Designing a minibinder against a Lachnospiraceae acyl carrier protein

The chemical problem at this site was a mostly helical surface where hydrophobic side chains lay close to charged and polar ones. A binder had to cover the greasy parts without burying charges that had no partner. The target was an acyl carrier protein from Lachnospiraceae, and the binder was a helical protein of 87 residues.

Target sequence: MCNLEKYDEIFVDVFSIEEKNLNENIVRGAVKDWDSLGHVKLITTIEDVFNIMFDTEDILEFDSYDKGKEILKKYNITV

Starting binder: MKKKTKEEIEEEVKETFEKFEKQLKEFPERTRKRAMKRFVLMYSLDLAEEAESEEELKVAFEELMKLAQEIYRKFFGEDFPFESLFQ

A model of the two together, with the target as the first chain:
Amino acid sequence: MCNLEKYDEIFVDVFSIEEKNLNENIVRGAVKDWDSLGHVKLITTIEDVFNIMFDTEDILEFDSYDKGKEILKKYNITV
Amino acid sequence: MKKKTKEEIEEEVKETFEKFEKQLKEFPERTRKRAMKRFVLMYSLDLAEEAESEEELKVAFEELMKLAQEIYRKFFGEDFPFESLFQ
Repeated sequence: MCNLEKYDEIFVDVFSIEEKNLNENIVRGAVKDWDSLGHVKLITTIEDVFNIMFDTEDILEFDSYDKGKEILKKYNITV
Repeated sequence: MKKKTKEEIEEEVKETFEKFEKQLKEFPERTRKRAMKRFVLMYSLDLAEEAESEEELKVAFEELMKLAQEIYRKFFGEDFPFESLFQ
């Protein structure tokens, strides 16, 4: 499975949203289940899937589907 | 504008920690300390953003710190590392 498919599946699973709706509008303030608990699930699952460890600044800045793709570049993961 | 009582704030924080505690058992054991620290960090920032008064913030943070310590000791037998929370 390619990196984008892995990334998308995590969002689908954690937030119960349809893959076709994954776009620039998927931001923390607009997603029902993206509270503190959902955020930790998202971050920890991404780390486990891609075998990385986000630093604190990146965790705090990770507030959207698109921002997450940008942050992952720092960790040499292109989605 | 309706203000939350102390009891309402404490119950809200307690319910959130109970949900997190349930999910913590589902994380791989090696990730649980890290997940706990991140949850406390993120939730503290959410509480700070949501508080409408200094009193609400104080009540919420006192309950958060109490529950973080209780749960961390329960799962790991250690004090919660509040000093490293923002590092």

All structures and outcomes here were computed predictions, and real binding may differ. Each design was built on, and compared with, the best one so far, called the reference.

1. With arginine 30 changed to lysine, predicted binding was on par with the reference. In the binder's second helix, Arg30 had formed a salt bridge with target Asp48, whereas the shorter lysine made no lasting contact. That bridge apparently contributed little, and the starting design remained the reference.

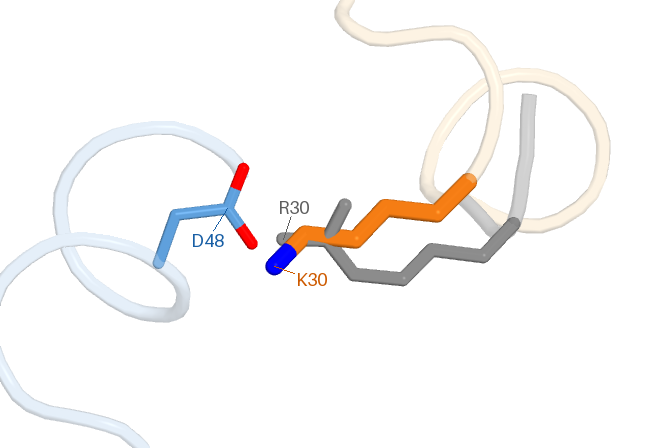
Arginine 30 to lysine beside target Asp48, with the old side chain gray, the new one orange and target residues blue. The close-ups each come from a single predicted structure, whose polar contacts are dashed; the text counts only contacts that most of the models share.

2. Under glutamine 23 to asparagine together with alanine 35 to proline, predicted affinity went down. Asn23, in the first helix, kept the contact with target Leu37 and added a hydrogen bond to target Lys41. Position 35 only grazed target Val40 and Thr44 before and after, and the binder's Arg30 bridge disappeared. Proline may have distorted the second helix, but neither mutation was tested alone.

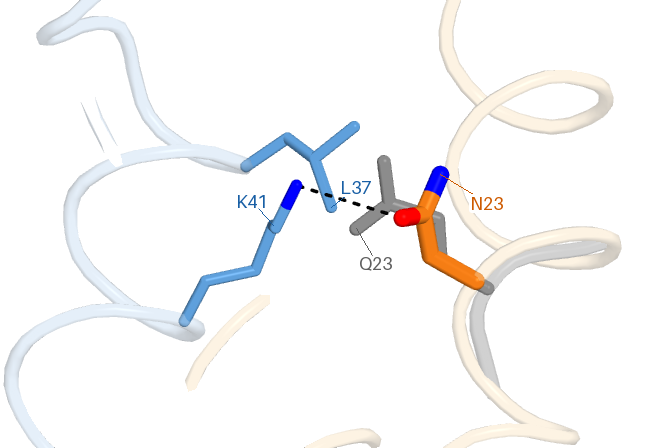
Glutamine 23 to asparagine, with target Leu37 and Lys41.

3. The aspartate 46 to lysine variant was modelled to bind about as tightly as the reference. Asp46, in the second helix, had made a salt bridge with target Arg28 and a hydrogen bond with target Ser36. Lysine lost both and merely brushed Ser36. The contacts did not explain this tolerance, though a flexible lysine could have turned its charge toward water.

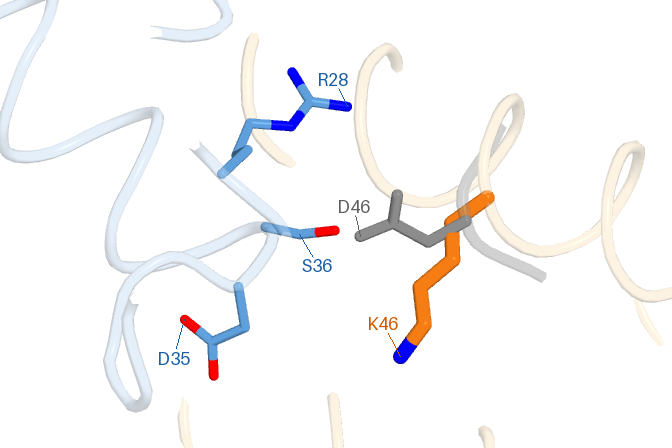
Aspartate 46 to lysine, with target Arg28, Asp35 and Ser36.

4. Relative to the reference, phenylalanine 27 to aspartate seemed to strongly disfavor complex formation in the prediction. From the loop between the first two helices, Phe27 had rested against target Val40, Lys41 and Thr44. The variant could not be placed reliably on the target, so its contacts were unknown. Replacing a large ring with a small, charged group probably removed an important hydrophobic anchor.

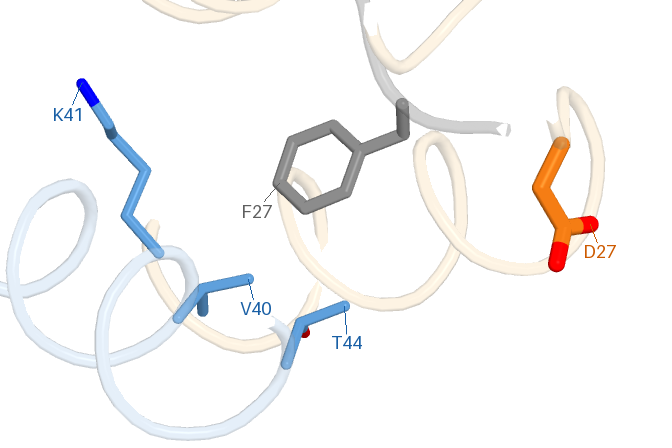
Phenylalanine 27 to aspartate, laid onto the earlier design's pose, with target Val40, Lys41 and Thr44.

5. For arginine 34 to glutamine, computed binding was weaker than that of the reference. Arg34, in the second helix, had paired with target Glu47 while lying against target Met53. The shorter, neutral glutamine lost the salt bridge and hardly reached Met53, and a new hydrogen bond from binder Gln23 to target Lys41 did not compensate. Arginine's charge and length both plausibly mattered.

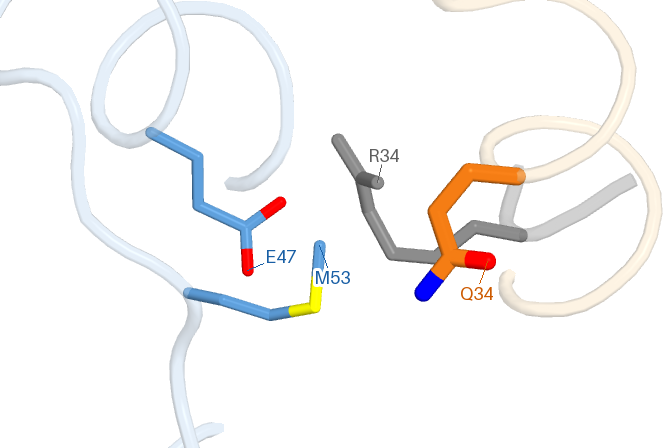
Arginine 34 to glutamine, with target Glu47 and Met53.

6. Under arginine 38 to phenylalanine, predicted affinity held steady. One turn further along the second helix, Arg38 had bridged to target Glu47, hydrogen-bonded to the backbone of target Phe54 and touched target Ile59. Phenylalanine kept only the Ile59 contact, and binder Leu45 left target Leu60. However, binder Arg34 took over the backbone bond and drew closer to Glu47, which may have covered the loss.

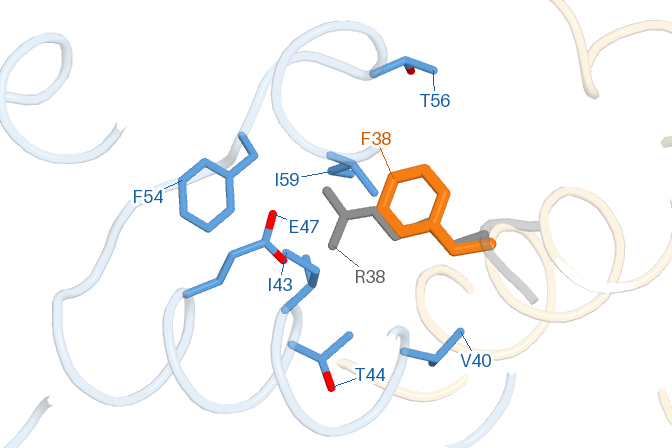
Arginine 38 to phenylalanine, with target Val40, Ile43, Thr44, Glu47, Phe54, Thr56 and Ile59.

7. The design combining lysine 19 to glutamate and glutamine 87 to arginine was predicted to bind about as tightly as the reference. Position 19, in the first helix, still leaned on target Leu37, and the C-terminal residue 87 kept its backbone hydrogen bond to target Thr56. Neither interaction needed a particular charge, which may be why the pair was tolerated.

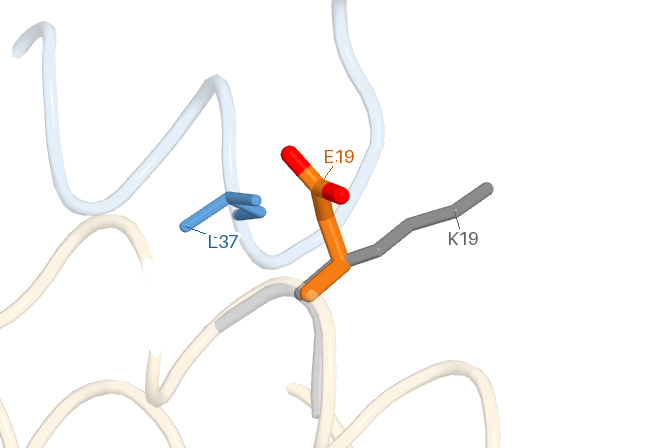
Lysine 19 to glutamate, with target Leu37.

8. Glutamine 23 to tryptophan with glutamine 87 to threonine seemed to leave predicted complex formation unaffected. Trp23 extended its contact from target Leu37 to Val40 and Lys41, while Thr87 let go of target Thr56. Binder Phe27, Phe39 and Leu45 lost their contacts with target Lys41, Ser36 and Leu60, respectively. The gains and losses may have cancelled.

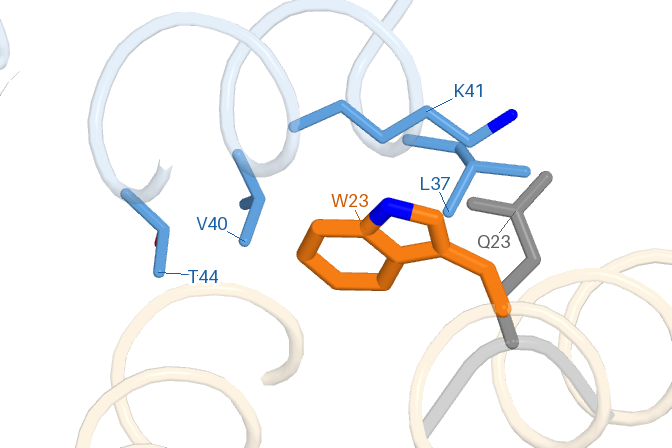
Glutamine 23 to tryptophan, with target Leu37, Val40, Lys41 and Thr44.

9. With arginine 34 to phenylalanine and tyrosine 43 to phenylalanine, modelled binding was weaker than that of the reference. Phe34 stayed against target Met53 but could not pair with target Glu47. Position 43, also in the second helix, only skimmed target Ser36 with either ring, and binder Gln23 gained a hydrogen bond to target Lys41. The lost salt bridge echoed design 5, but the missing hydroxyl could also have contributed.

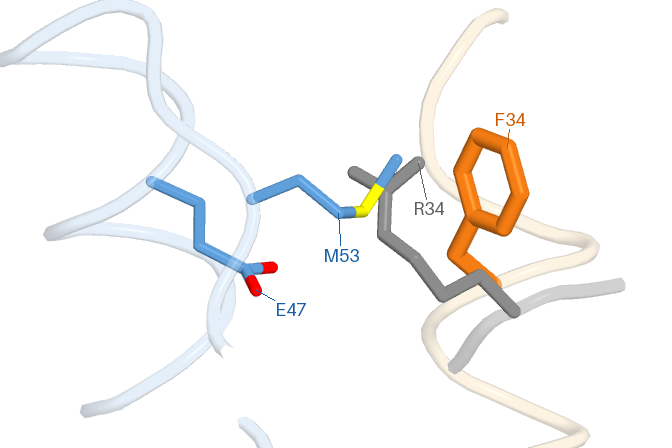
Arginine 34 to phenylalanine, with target Glu47 and Met53.

10. Under aspartate 46 to phenylalanine, expected affinity fell. The ring gave up the bonds to target Arg28 and Ser36. Binder Arg38 and Met42 gained hydrophobic contacts, while binder Gln23 and Phe39 slipped off target Leu37 and Ser36, respectively. Since lysine had lost the same bonds without penalty, the likelier problem was a bulky, nonpolar group in a polar spot.

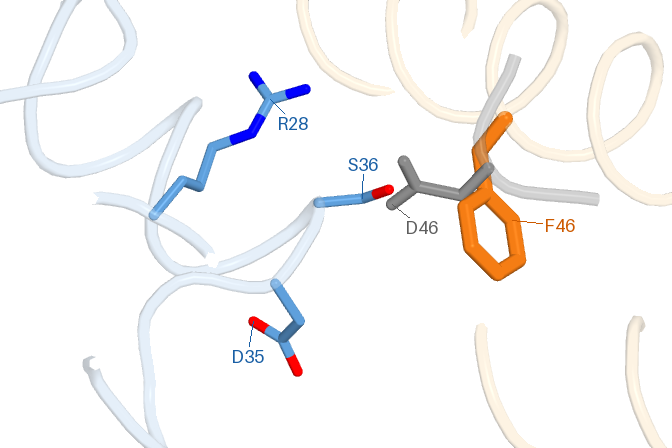
Aspartate 46 to phenylalanine, with target Arg28, Asp35 and Ser36.

11. The variant carrying glutamine 23 to glutamate and aspartate 46 to leucine was predicted to bind less tightly than the reference. Glu23 kept target Leu37 and gained a salt bridge with target Lys41, and binder Phe39 and Met42 picked up target Val40 and Ile59, respectively. Leu46 lost the bonds to target Arg28 and Ser36. This fitted a dislike of hydrophobic residues at 46, though the two mutations were not separated.

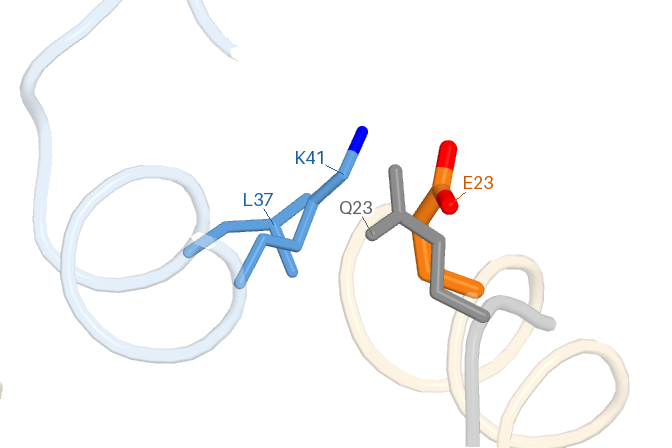
Glutamine 23 to glutamate, with target Leu37 and Lys41.

12. On its own, glutamine 23 to tryptophan appeared to make no difference to computed complex formation. The ring traded target Leu37 for Val40, Lys41 and Thr44, the same residues that binder Phe27 had covered. Phe27 lost Lys41, and binder Arg30 and Leu45 also lost their partners. Tryptophan seemed to compete with its neighbor more than it enlarged the interface.

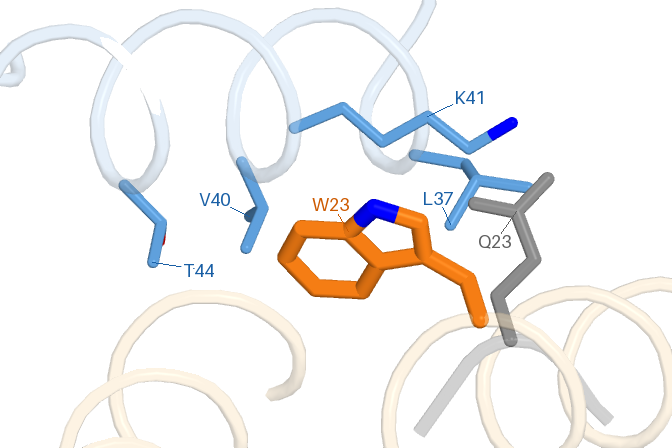
Glutamine 23 to tryptophan, with target Leu37, Val40, Lys41 and Thr44.

13. For leucine 41 to glutamine, predicted binding was weaker than that of the reference. Leu41, in the binder's second helix, had only grazed target Thr56, and glutamine formed a hydrogen bond with it. Binder Arg38 gained target Val40, while binder Phe39 lost target Ser36. The new bond may not have repaid the cost of pulling an amide out of water. The starting design still stood as the reference.

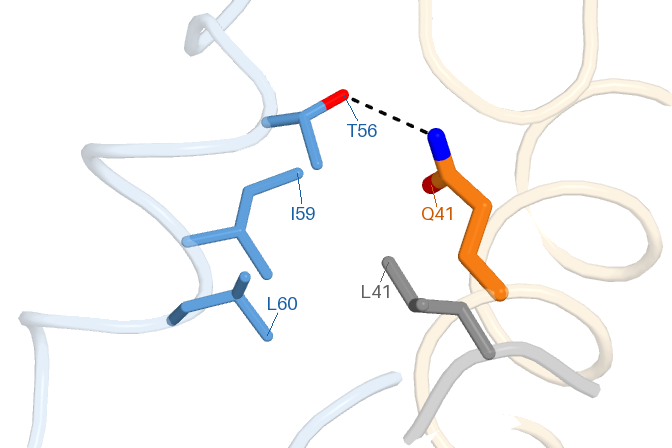
Leucine 41 to glutamine, with target Thr56, Ile59 and Leu60.

14. Under arginine 38 to isoleucine, predicted affinity rose sharply. Isoleucine gave up the bonds to target Glu47 and Phe54 and settled against target Val40, Ile43 and Ile59. Binder Arg34 again took over the Phe54 backbone bond, and binder Phe39 reached Val40, although binder Phe27 lost target Thr44. Phenylalanine here had brought no gain, so the compact, branched shape probably mattered as well as hydrophobicity. This design became the reference.

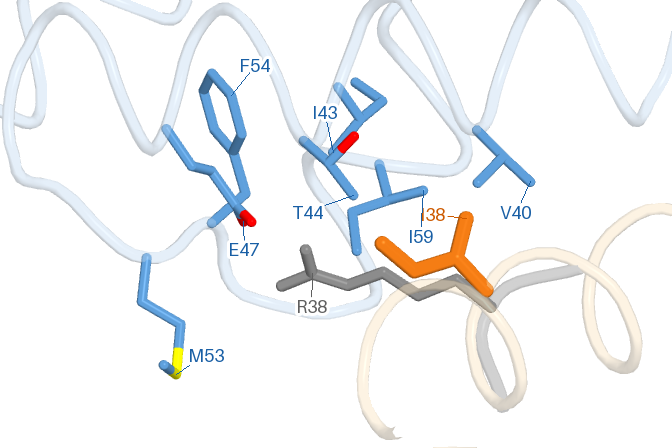
Arginine 38 to isoleucine, with target Val40, Ile43, Thr44, Glu47, Met53, Phe54 and Ile59.

15. The tyrosine 43 to phenylalanine variant was modelled to bind less tightly than the new reference. Both residues made the same backbone hydrogen bond to target Ser36, so the contacts did not explain the cost of removing the hydroxyl. The result did suggest that Phe34 might not have been solely responsible for the drop in design 9.

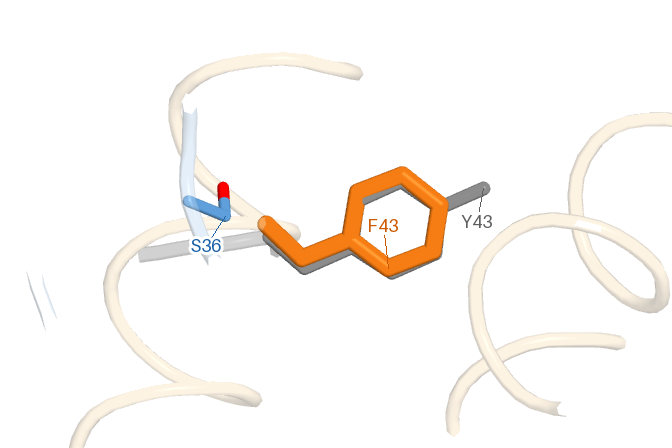
Tyrosine 43 to phenylalanine, with target Ser36.

16. Relative to the reference, glutamine 23 to methionine with glutamine 69 to asparagine seemed to favor complex formation in the model. Met23 exchanged a hydrogen bond with target Lys41 for contact with target Val40, and kept target Leu37. Binder Phe39 also reached Leu37, while binder Arg34 lost some close contact with target Glu47 but kept its salt bridge. Position 69, in the third helix, had no stable target contact either way. A flexible, nonpolar methionine was the likelier cause, although it was not tested alone. Both mutations were carried forward.

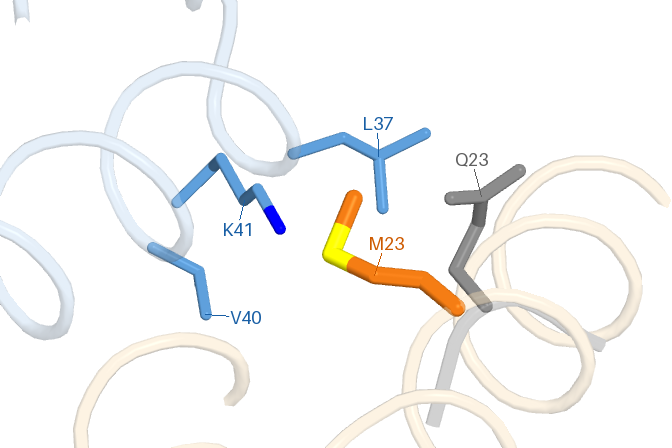
Glutamine 23 to methionine, with target Leu37, Val40 and Lys41.

17. With phenylalanine 39 to tyrosine, computed binding was weaker than that of the reference. Either ring, projecting from the second helix, lay against target Ser36, Leu37 and Val40. Binder Leu45 regained target Leu60, but binder Met42 lost its backbone hydrogen bond to Ser36, and binder Tyr43 lost its close fit there. The added hydroxyl may have crowded this snug region.

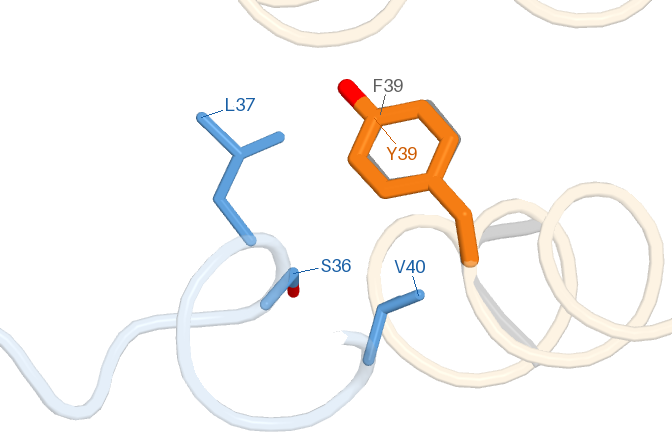
Phenylalanine 39 to tyrosine, with target Ser36, Leu37 and Val40.

18. Under isoleucine 71 to leucine, expected affinity stayed level. Neither side chain, in the third helix, made a persistent contact with the target. This conservative swap presumably left the fold intact, and it was not carried forward.

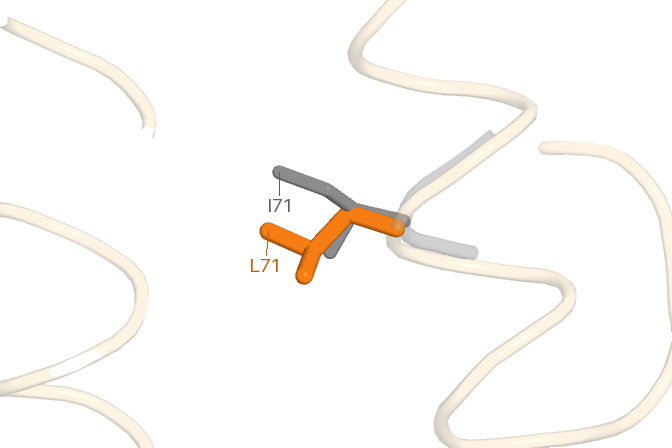
Isoleucine 71 to leucine, with no target residue close enough to be drawn.

The best design overall was design 16, which carried arginine 38 to isoleucine, glutamine 23 to methionine and glutamine 69 to asparagine. It was predicted to bind far better than the starting design, and its interface was modelled with confidence.

Final binder: MKKKTKEEIEEEVKETFEKFEKMLKEFPERTRKRAMKIFVLMYSLDLAEEAESEEELKVAFEELMKLANEIYRKFFGEDFPFESLFQ

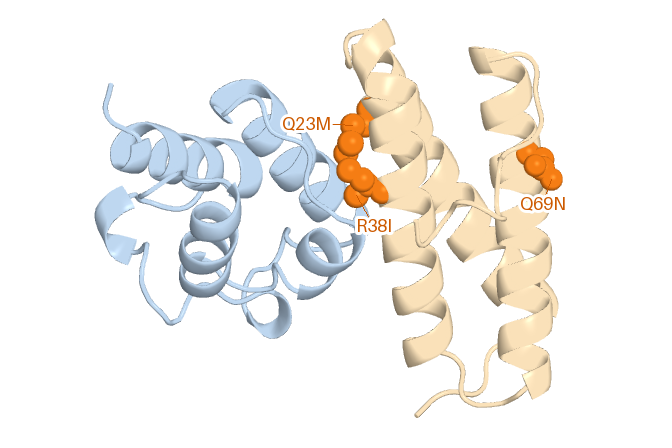
The final complex, with the target pale blue, the binder pale orange and the side chains that differ from the start as orange spheres.

The predictions favored a binder that covered the target's hydrophobic patch with side chains of the right shape. The clearest gain came from a branched aliphatic residue at binder position 38, facing target Val40, Ile43 and Ile59. Binder Phe27, Phe39 and probably Met23, alongside Phe20, suited the surface around target Leu37 and Val40. Among the polar residues, the predictions favored binder Arg34 against target Glu47, Met53 and the Phe54 backbone. Near target Ser36, they favored tyrosine at binder position 43 and a charged residue at 46.

Binder positions 19, 30, 71 and 87 tolerated the changes tried. The things to avoid were aspartate at binder position 27, loss of arginine at 34, a hydroxyl at 39, glutamine at 41, hydrophobic residues at 46 and probably proline in the second helix. An extra hydrogen bond or salt bridge was not enough by itself to improve predicted binding.